The target is the bacterial IrrE N-terminal-like domain-containing protein.

Target sequence: MRRAKSAKTLRHEATNVLEEFGVRKPPVPVEKIATSLGARLKYSPFDGELAGMLIRGDEGTVIGVNSLHHINRQRFTIAHECGHLLLHKGKDVHIDRSFRVNKRDEKSSQAVDPEEIEANRFAAELLMPYDMIVKELVDYHIDIEDEEQLKELADKYQVSVQALTHRITNVLDDLF

Starting binder sequence: RVTSDQYADYLFEFVMEALALGTFSGDTIIARMETEYVEIDGEEWLRIRLDFDNGQTFVRLFR

Every structure and every effect on binding described here came from computation rather than experiment.

## Mutant 1: Positions 4, 5 and 33

The binder mutations Ser4→Ala, Asp5→Asn and Met33→Ala left predicted binding essentially unchanged. In the binder's helix, position 4 stayed peripheral, while neutral Asn5 replaced a salt bridge to target Arg40 with a hydrogen bond. On the first strand, Ala33 lost methionine's contacts with target Ile55, Asp92 and Val93. The binder shifted and its Thr35 met target Asp58, possibly compensating. The starting design remained the current lead.

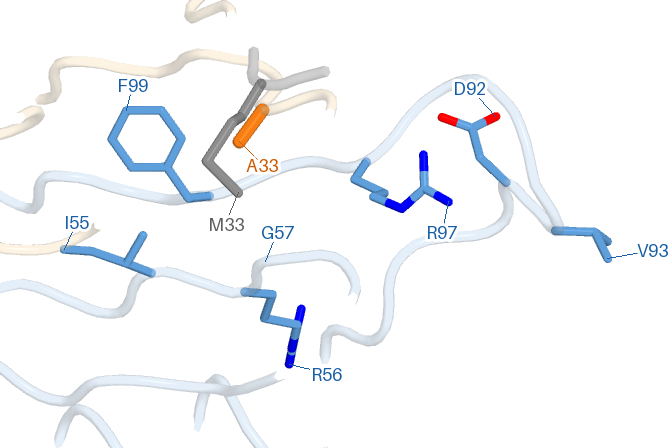
Met33→Ala near target Ile55, Asp92 and Val93, with the old side chain gray, the new one orange and target residues blue. The close-ups each come from a single predicted structure, whose polar contacts are dashed; a bond that most other predictions lack is treated as absent in the text.

## Mutant 2: Positions 5, 7 and 12

Predicted binding was reduced by Asp5→Gln, Tyr7→Leu and Phe12→Leu, all in the helix. Gln5 lost the salt bridge to target Arg40. Leu7, lacking a hydroxyl, gave up tyrosine's hydrogen bonds to the target backbone at Asp58 and Glu59. Phe12 had covered a broad target patch, including Lys42, Ser44 and Val62, of which leucine retained only Phe46 and Met53. Any of these losses could have contributed.

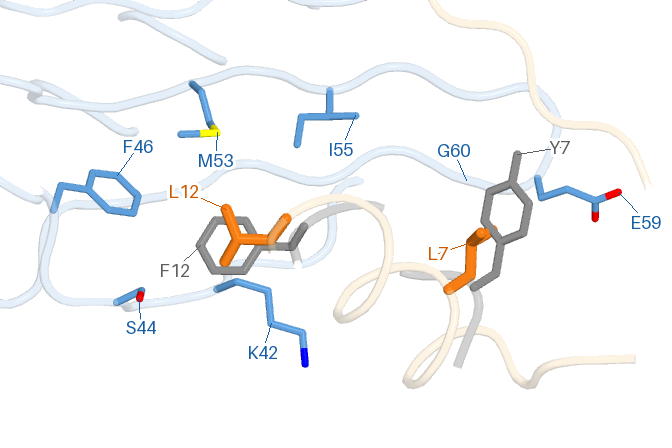
Phe12→Leu and Tyr7→Leu near target Phe46, Met53 and Glu59.

## Mutant 3: Positions 9, 11 and 29

Asp9→Glu, Leu11→Ala and Ile29→Gly greatly reduced predicted binding. Glu9 preserved the helix's salt bridge to target Lys42, but Ala11 was too short to cover target Ile55 as leucine had. Neither residue at position 29 made a lasting target contact, although flexible glycine may have destabilized the binder's strand.

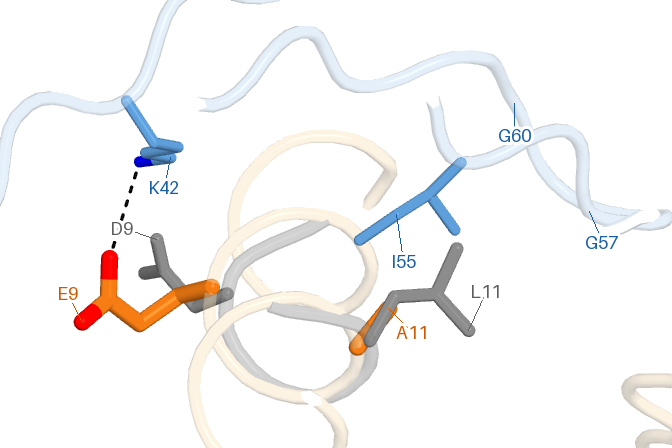
Leu11→Ala and Asp9→Glu near target Ile55 and Lys42.

## Mutant 4: Positions 7, 8 and 16

With Tyr7→Ser, Ala8→Val and Met16→Arg, predicted binding fell sharply, and the binder could not be placed reliably. In the current lead, Tyr7 had rested on the target's Gly57–Gly60 turn, Ala8 on target Arg40, and Met16 on target Phe46 and Met53. Losing a ring and bringing a charge to a hydrophobic patch were plausible causes, but the new contacts were unknown.

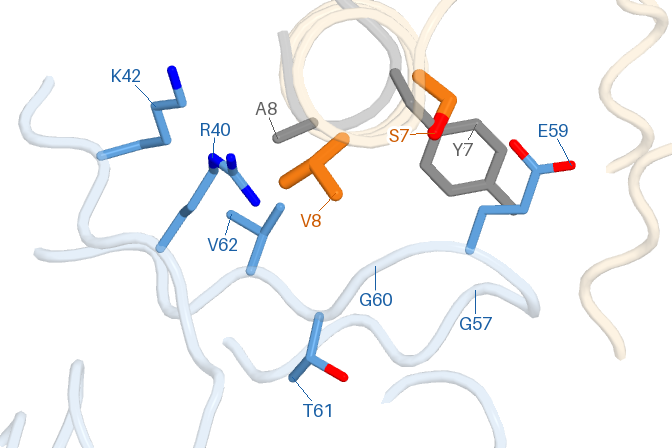
Ala8→Val and Tyr7→Ser, laid onto the earlier design's pose, near target Arg40, Glu59 and Val62.

## Mutant 5: Positions 1, 4 and 33

Combining Arg1→Glu, Ser4→Pro and Met33→Trp reduced predicted binding. Charge reversal at the binder's N-terminus removed a salt bridge to target Glu59, while Pro4 stayed marginal. Trp33 added contacts with target Arg56 and Gly57, but binder Tyr7 lost Gly57 and its hydrogen bonds to the turn. The bulky indole may have crowded it out.

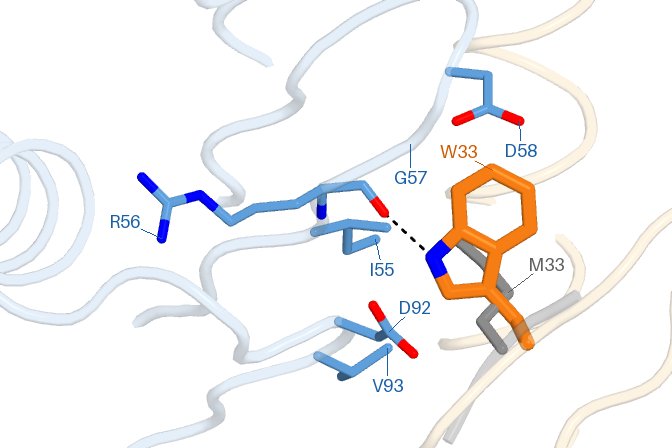
Met33→Trp near target Ile55, Arg56 and Gly57.

## Mutant 6: Positions 7, 12 and 37

A large reduction in predicted binding followed Tyr7→Gln, Phe12→Leu and Tyr37→Asp. Gln7 kept the hydrogen bonds to the target's turn but covered less of it, and Leu12 again reached only target Phe46 and Met53. On the strand, Asp37 lost tyrosine's hydrogen bond and packing with target Glu59, which its charge could also have repelled.

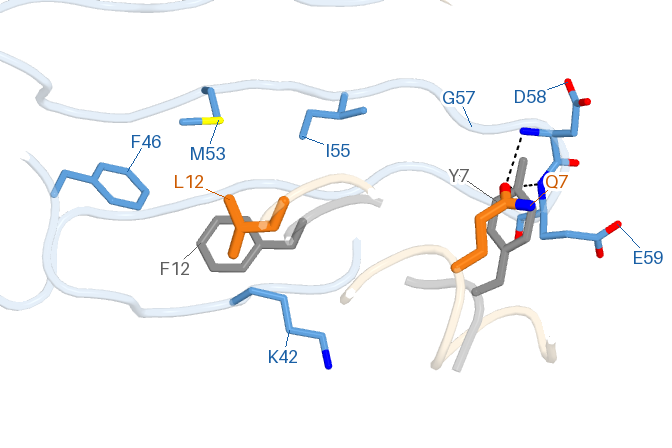
Phe12→Leu and Tyr7→Gln near target Phe46, Met53, Asp58 and Glu59.

## Mutant 7: Positions 7, 11 and 12

Predicted binding was about the same after Tyr7→Phe, Leu11→Asn and Phe12→Tyr, so the current lead stood. Phe7 lost the hydrogen bonds but still lay against target Glu59, and Asn11 still met target Ile55. Tyr12 exchanged contact with target Phe46 for a hydrogen bond to target Ser44. Keeping both rings may have helped, as may new backbone bonds from the binder's loop to target Arg97.

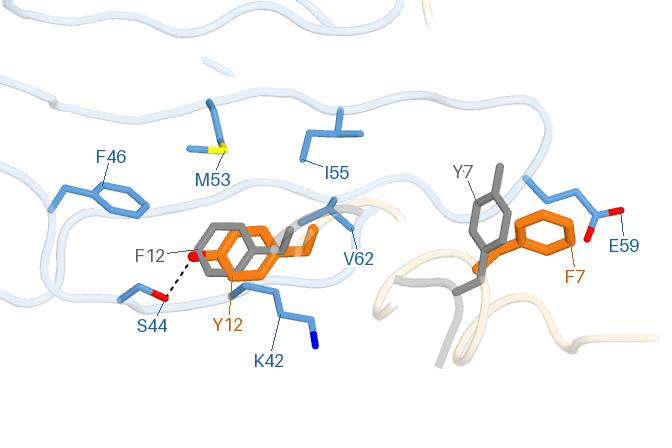
Phe12→Tyr and Tyr7→Phe near target Ser44, Met53 and Glu59.

## Mutant 8: Position 19

On its own, Leu19→Tyr reduced predicted binding. This helix residue kept its contact with target Ile95 and added one with target Leu50, so the contacts did not explain the decline. A larger, more polar side chain may simply have fitted this hydrophobic spot less well.

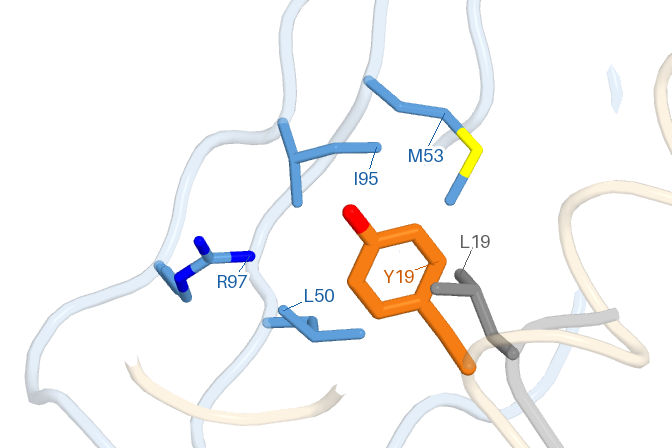
Leu19→Tyr near target Leu50 and Ile95.

## Mutant 9: Position 31

Ala31→Met made no appreciable difference to predicted binding and was not kept. Alanine had made no stable contact, whereas methionine reached target Val93 and Ile95. Binder residues 27 and 29 also formed backbone hydrogen bonds with target Arg97 and Ile95. As with the previous mutant, more contacts did not mean a better design.

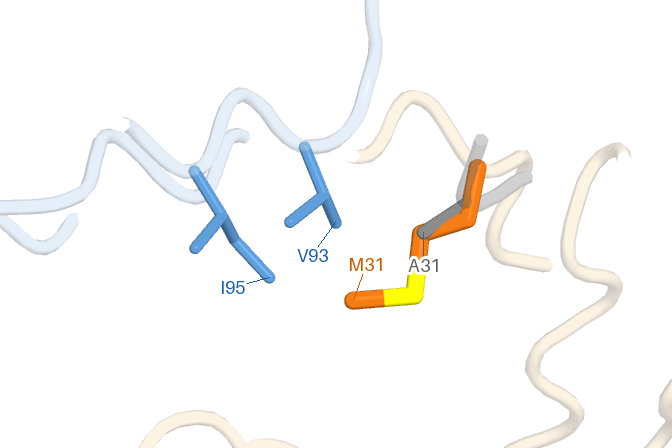
Ala31→Met near target Val93 and Ile95.

## Mutant 10: Positions 8, 27 and 33

Ala8→Leu, Asp27→Pro and Met33→Ala improved predicted binding, and this mutant became the current lead. Ala8 had touched only target Arg40; leucine also reached Gly60 and Val62, apparently filling spare room beside the helix. In the loop, Pro27 made a backbone hydrogen bond with target Arg97, where aspartate had been disengaged. Ala33 kept its backbone bond to target Asp92 but lost Ile55 and Val93. This mutant alone could not apportion the credit.

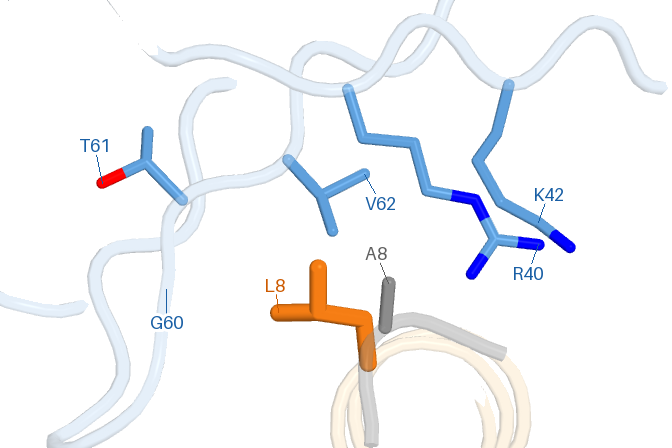
Ala8→Leu near target Arg40, Gly60 and Val62.

## Mutant 11: Positions 5, 12 and 29

Predicted binding dropped steeply with Asp5→Asn, Phe12→Tyr and Ile29→Trp. Asn5 gave up the salt bridge to target Arg40, and Tyr12 again traded target Phe46 for a bond to Ser44. Ile29 had by now settled against target Ile95 and Arg97; tryptophan kept those contacts and added target Leu50. Since the first two mutations had appeared in neutral mutants, excess bulk at 29 was a suspect, though unproven.

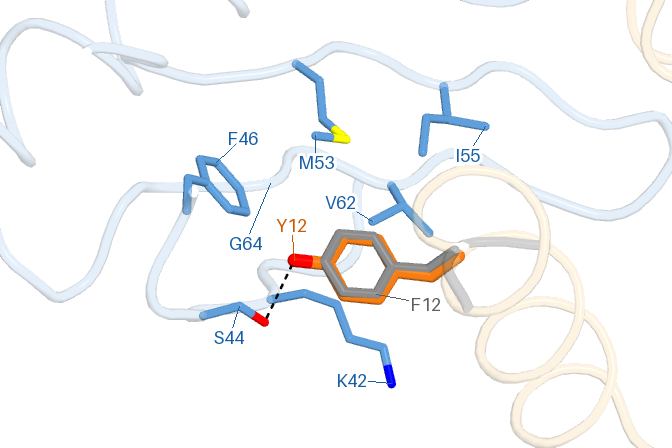
Phe12→Tyr near target Ser44, Phe46 and Met53.

## Mutant 12: Position 33

The reversion Ala33→Met improved predicted binding and was carried forward. Methionine retained the backbone bond to target Asp92 and restored packing with target Ile55 and Val93, as suits a flexible nonpolar chain. Binder Tyr7 and Tyr37 also regained hydrogen bonds to target Glu59. Mutant 10 had therefore probably gained despite its alanine.

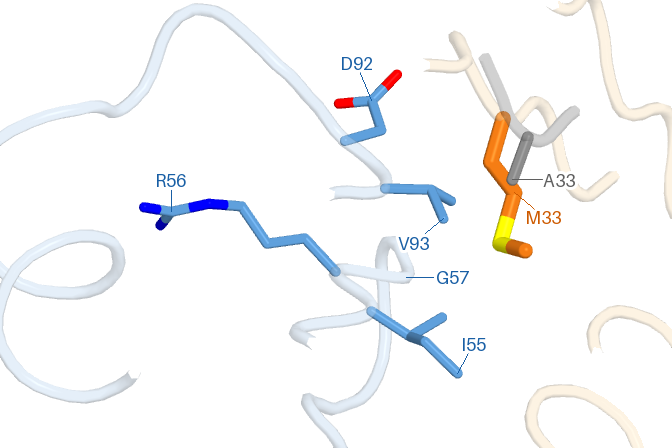
Ala33→Met near target Ile55, Asp92 and Val93.

## Mutant 13: Positions 8, 25 and 28

Together, Leu8→Ala, Ser25→Glu and Thr28→Val reduced predicted binding substantially. Ala8 withdrew from target Gly60, Thr61 and Val62, and Glu25 lost serine's faint contact with target Arg97. Val28 left target His94 and Glu116, and binder residues 27 and 29 lost their backbone pairing with the target. Both the helix and the strand appeared less well seated.

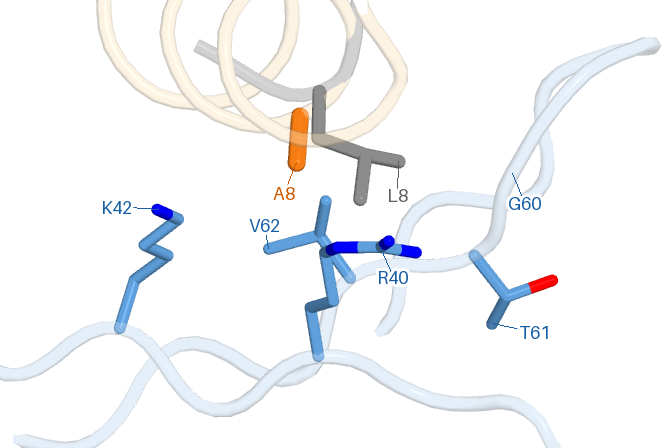
Leu8→Ala near target Arg40, Thr61 and Val62.

## Mutant 14: Positions 24, 50 and 52

Phe24→Trp, Leu50→Met and Phe52→Met lowered predicted binding. In the loop, Trp24 lost a backbone hydrogen bond to target Arg97. On the binder's second strand, Met50 moved closer to target Val93, while Met52 lost phenylalanine's slight contact with target Ile95. Those two positions had been marginal to the interface, so disturbed packing within the binder was another possible cause.

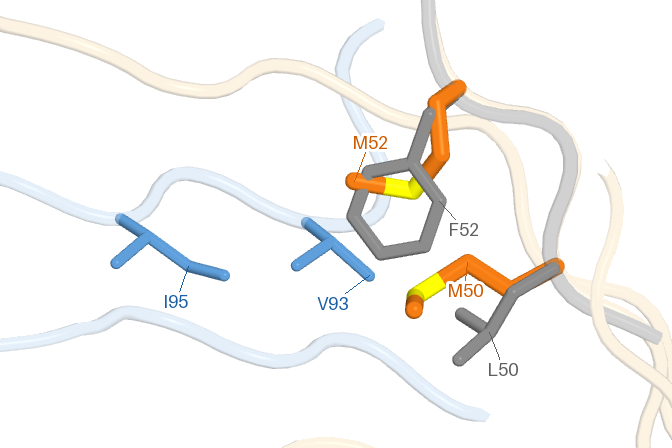
Leu50→Met and Phe52→Met near target Val93 and Ile95.

## Mutant 15: Position 27

Predicted binding held steady with Pro27→Asp, and the current lead kept proline. Both residues bonded to target Arg97 through the backbone, which could explain why the side chain mattered little. Together with mutant 12, this pointed to Leu8 as the likely source of mutant 10's gain.

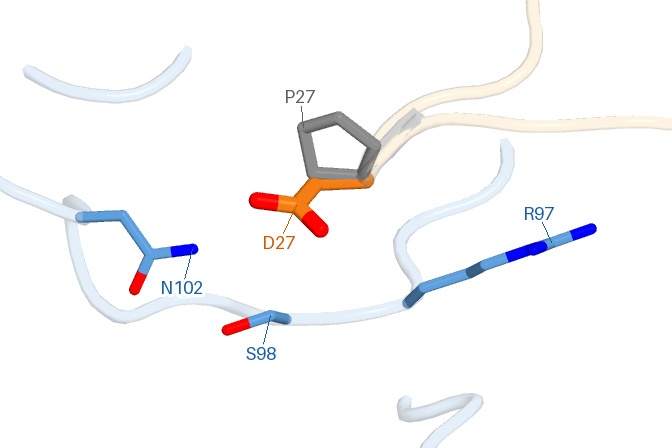
Pro27→Asp near target Arg97 and Ser98.

## Mutant 16: Positions 7, 11 and 33

Tyr7→Arg, Leu11→Met and Met33→Arg caused a large reduction in predicted binding. Arg7 lost the hydrogen bonds to the target's turn, while Met11 maintained contact with target Ile55. Arg33 formed a salt bridge with target Glu59 but abandoned Ile55 and Val93. The new charge pair apparently could not make up for the lost packing and hydrogen bonds.

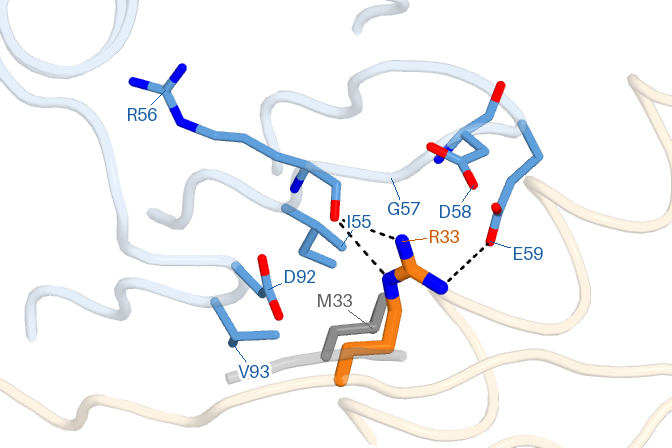
Met33→Arg near target Ile55, Glu59 and Val93.

## Mutant 17: Position 25

Tested alone, Ser25→Glu left predicted binding unchanged and was not adopted. Like serine, glutamate only grazed target Arg97 from the loop, forming no salt bridge despite their opposite charges. It was thus unlikely to have caused mutant 13's decline by itself.

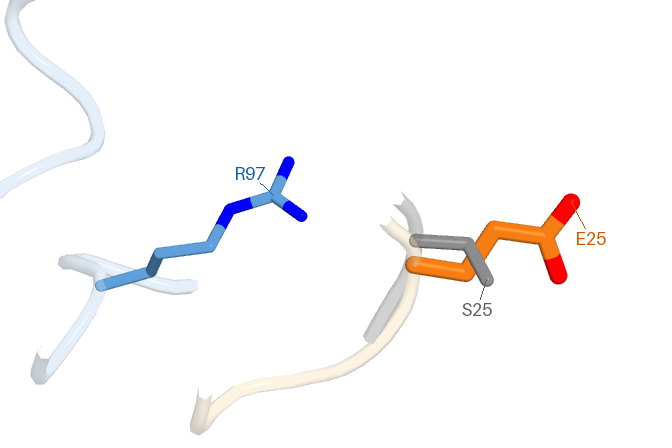
Ser25→Glu near target Arg97.

## Mutant 18: Positions 7, 9 and 29

Predicted binding was much reduced by Tyr7→Leu, Asp9→Met and Ile29→Lys, and no dependable arrangement of the complex emerged. Leucine could not supply tyrosine's hydrogen bonds, nor methionine the salt bridge to target Lys42. Lysine replaced a residue that had lain against target Ile95 and Arg97, a presumably unwelcoming site for positive charge. These explanations rested on the old contacts alone.

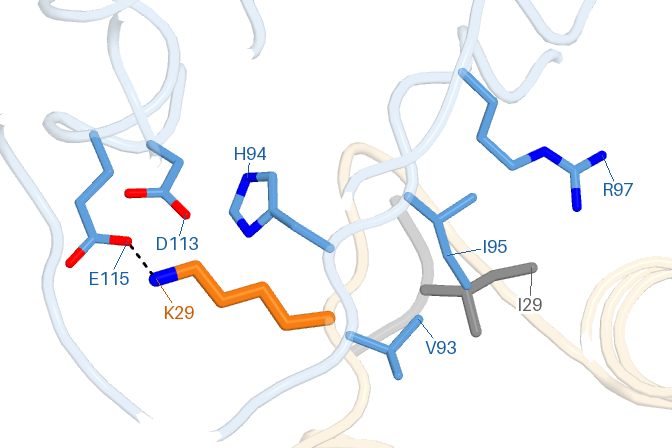
Ile29→Lys near target Ile95 and Arg97.

## Mutant 19: Positions 25, 28 and 30

Ser25→Glu, Thr28→Val and Ile30→Thr improved predicted binding, giving a new current lead. Glu25 remained peripheral, Val28 kept contact with target His94 and Glu116, and Thr30 with target Lys91 and His94. Binder Asp53 gained a salt bridge to target Lys91. Both strand positions stayed β-branched, and threonine may have suited its polar surroundings, but neither mutation was isolated. The tolerance of Glu25 and Val28 here further implicated Leu8→Ala in mutant 13.

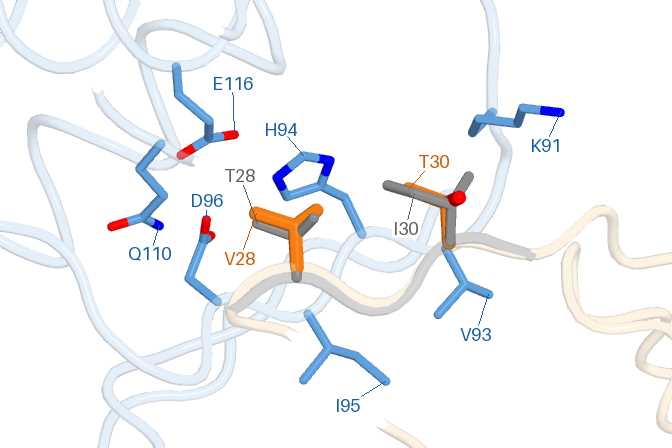
Thr28→Val and Ile30→Thr near target Lys91, His94 and Glu116.

## What the target wants

Mutant 19 was the best design overall, with a confidently modelled interface and predicted binding far better than at the start. It carried Ala8→Leu, Ser25→Glu, Asp27→Pro, Thr28→Val and Ile30→Thr.

Final binder sequence: RVTSDQYLDYLFEFVMEALALGTFEGPVITARMETEYVEIDGEEWLRIRLDFDNGQTFVRLFR

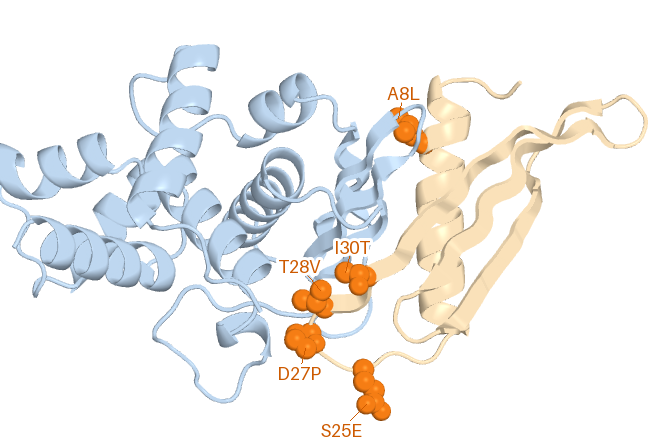
The final complex, with the target pale blue, the binder pale orange and side chains differing from the start as orange spheres.

The predictions favored a helix with a nonpolar face: Leu8 reaching target Val62, Phe12 and Met16 over target Phe46 and Met53, Leu11 and Val15 at target Ile55, and Leu19 at target Ile95. At its edge, Asp5 and Asp9 complemented target Arg40 and Lys42, and Tyr7 held the turn at target Glu59. Aromatic rings at binder positions 7 and 12 appeared important, although they were only changed in combination.

The predictions also favored a binder loop and strand paired through the backbone with target residues 92–97, with β-branched residues at 28–30 and methionine at 33 covering target Ile55 and Val93. Binder positions 25 and 27 tolerated the alternatives tried.

Single mutations argued against tyrosine at 19 and alanine at 33. Combined mutations suggested, less firmly, avoiding alanine at 8 or 11, charge at 16, 29 or 33, glycine at 29, and tryptophan at 29 or 33.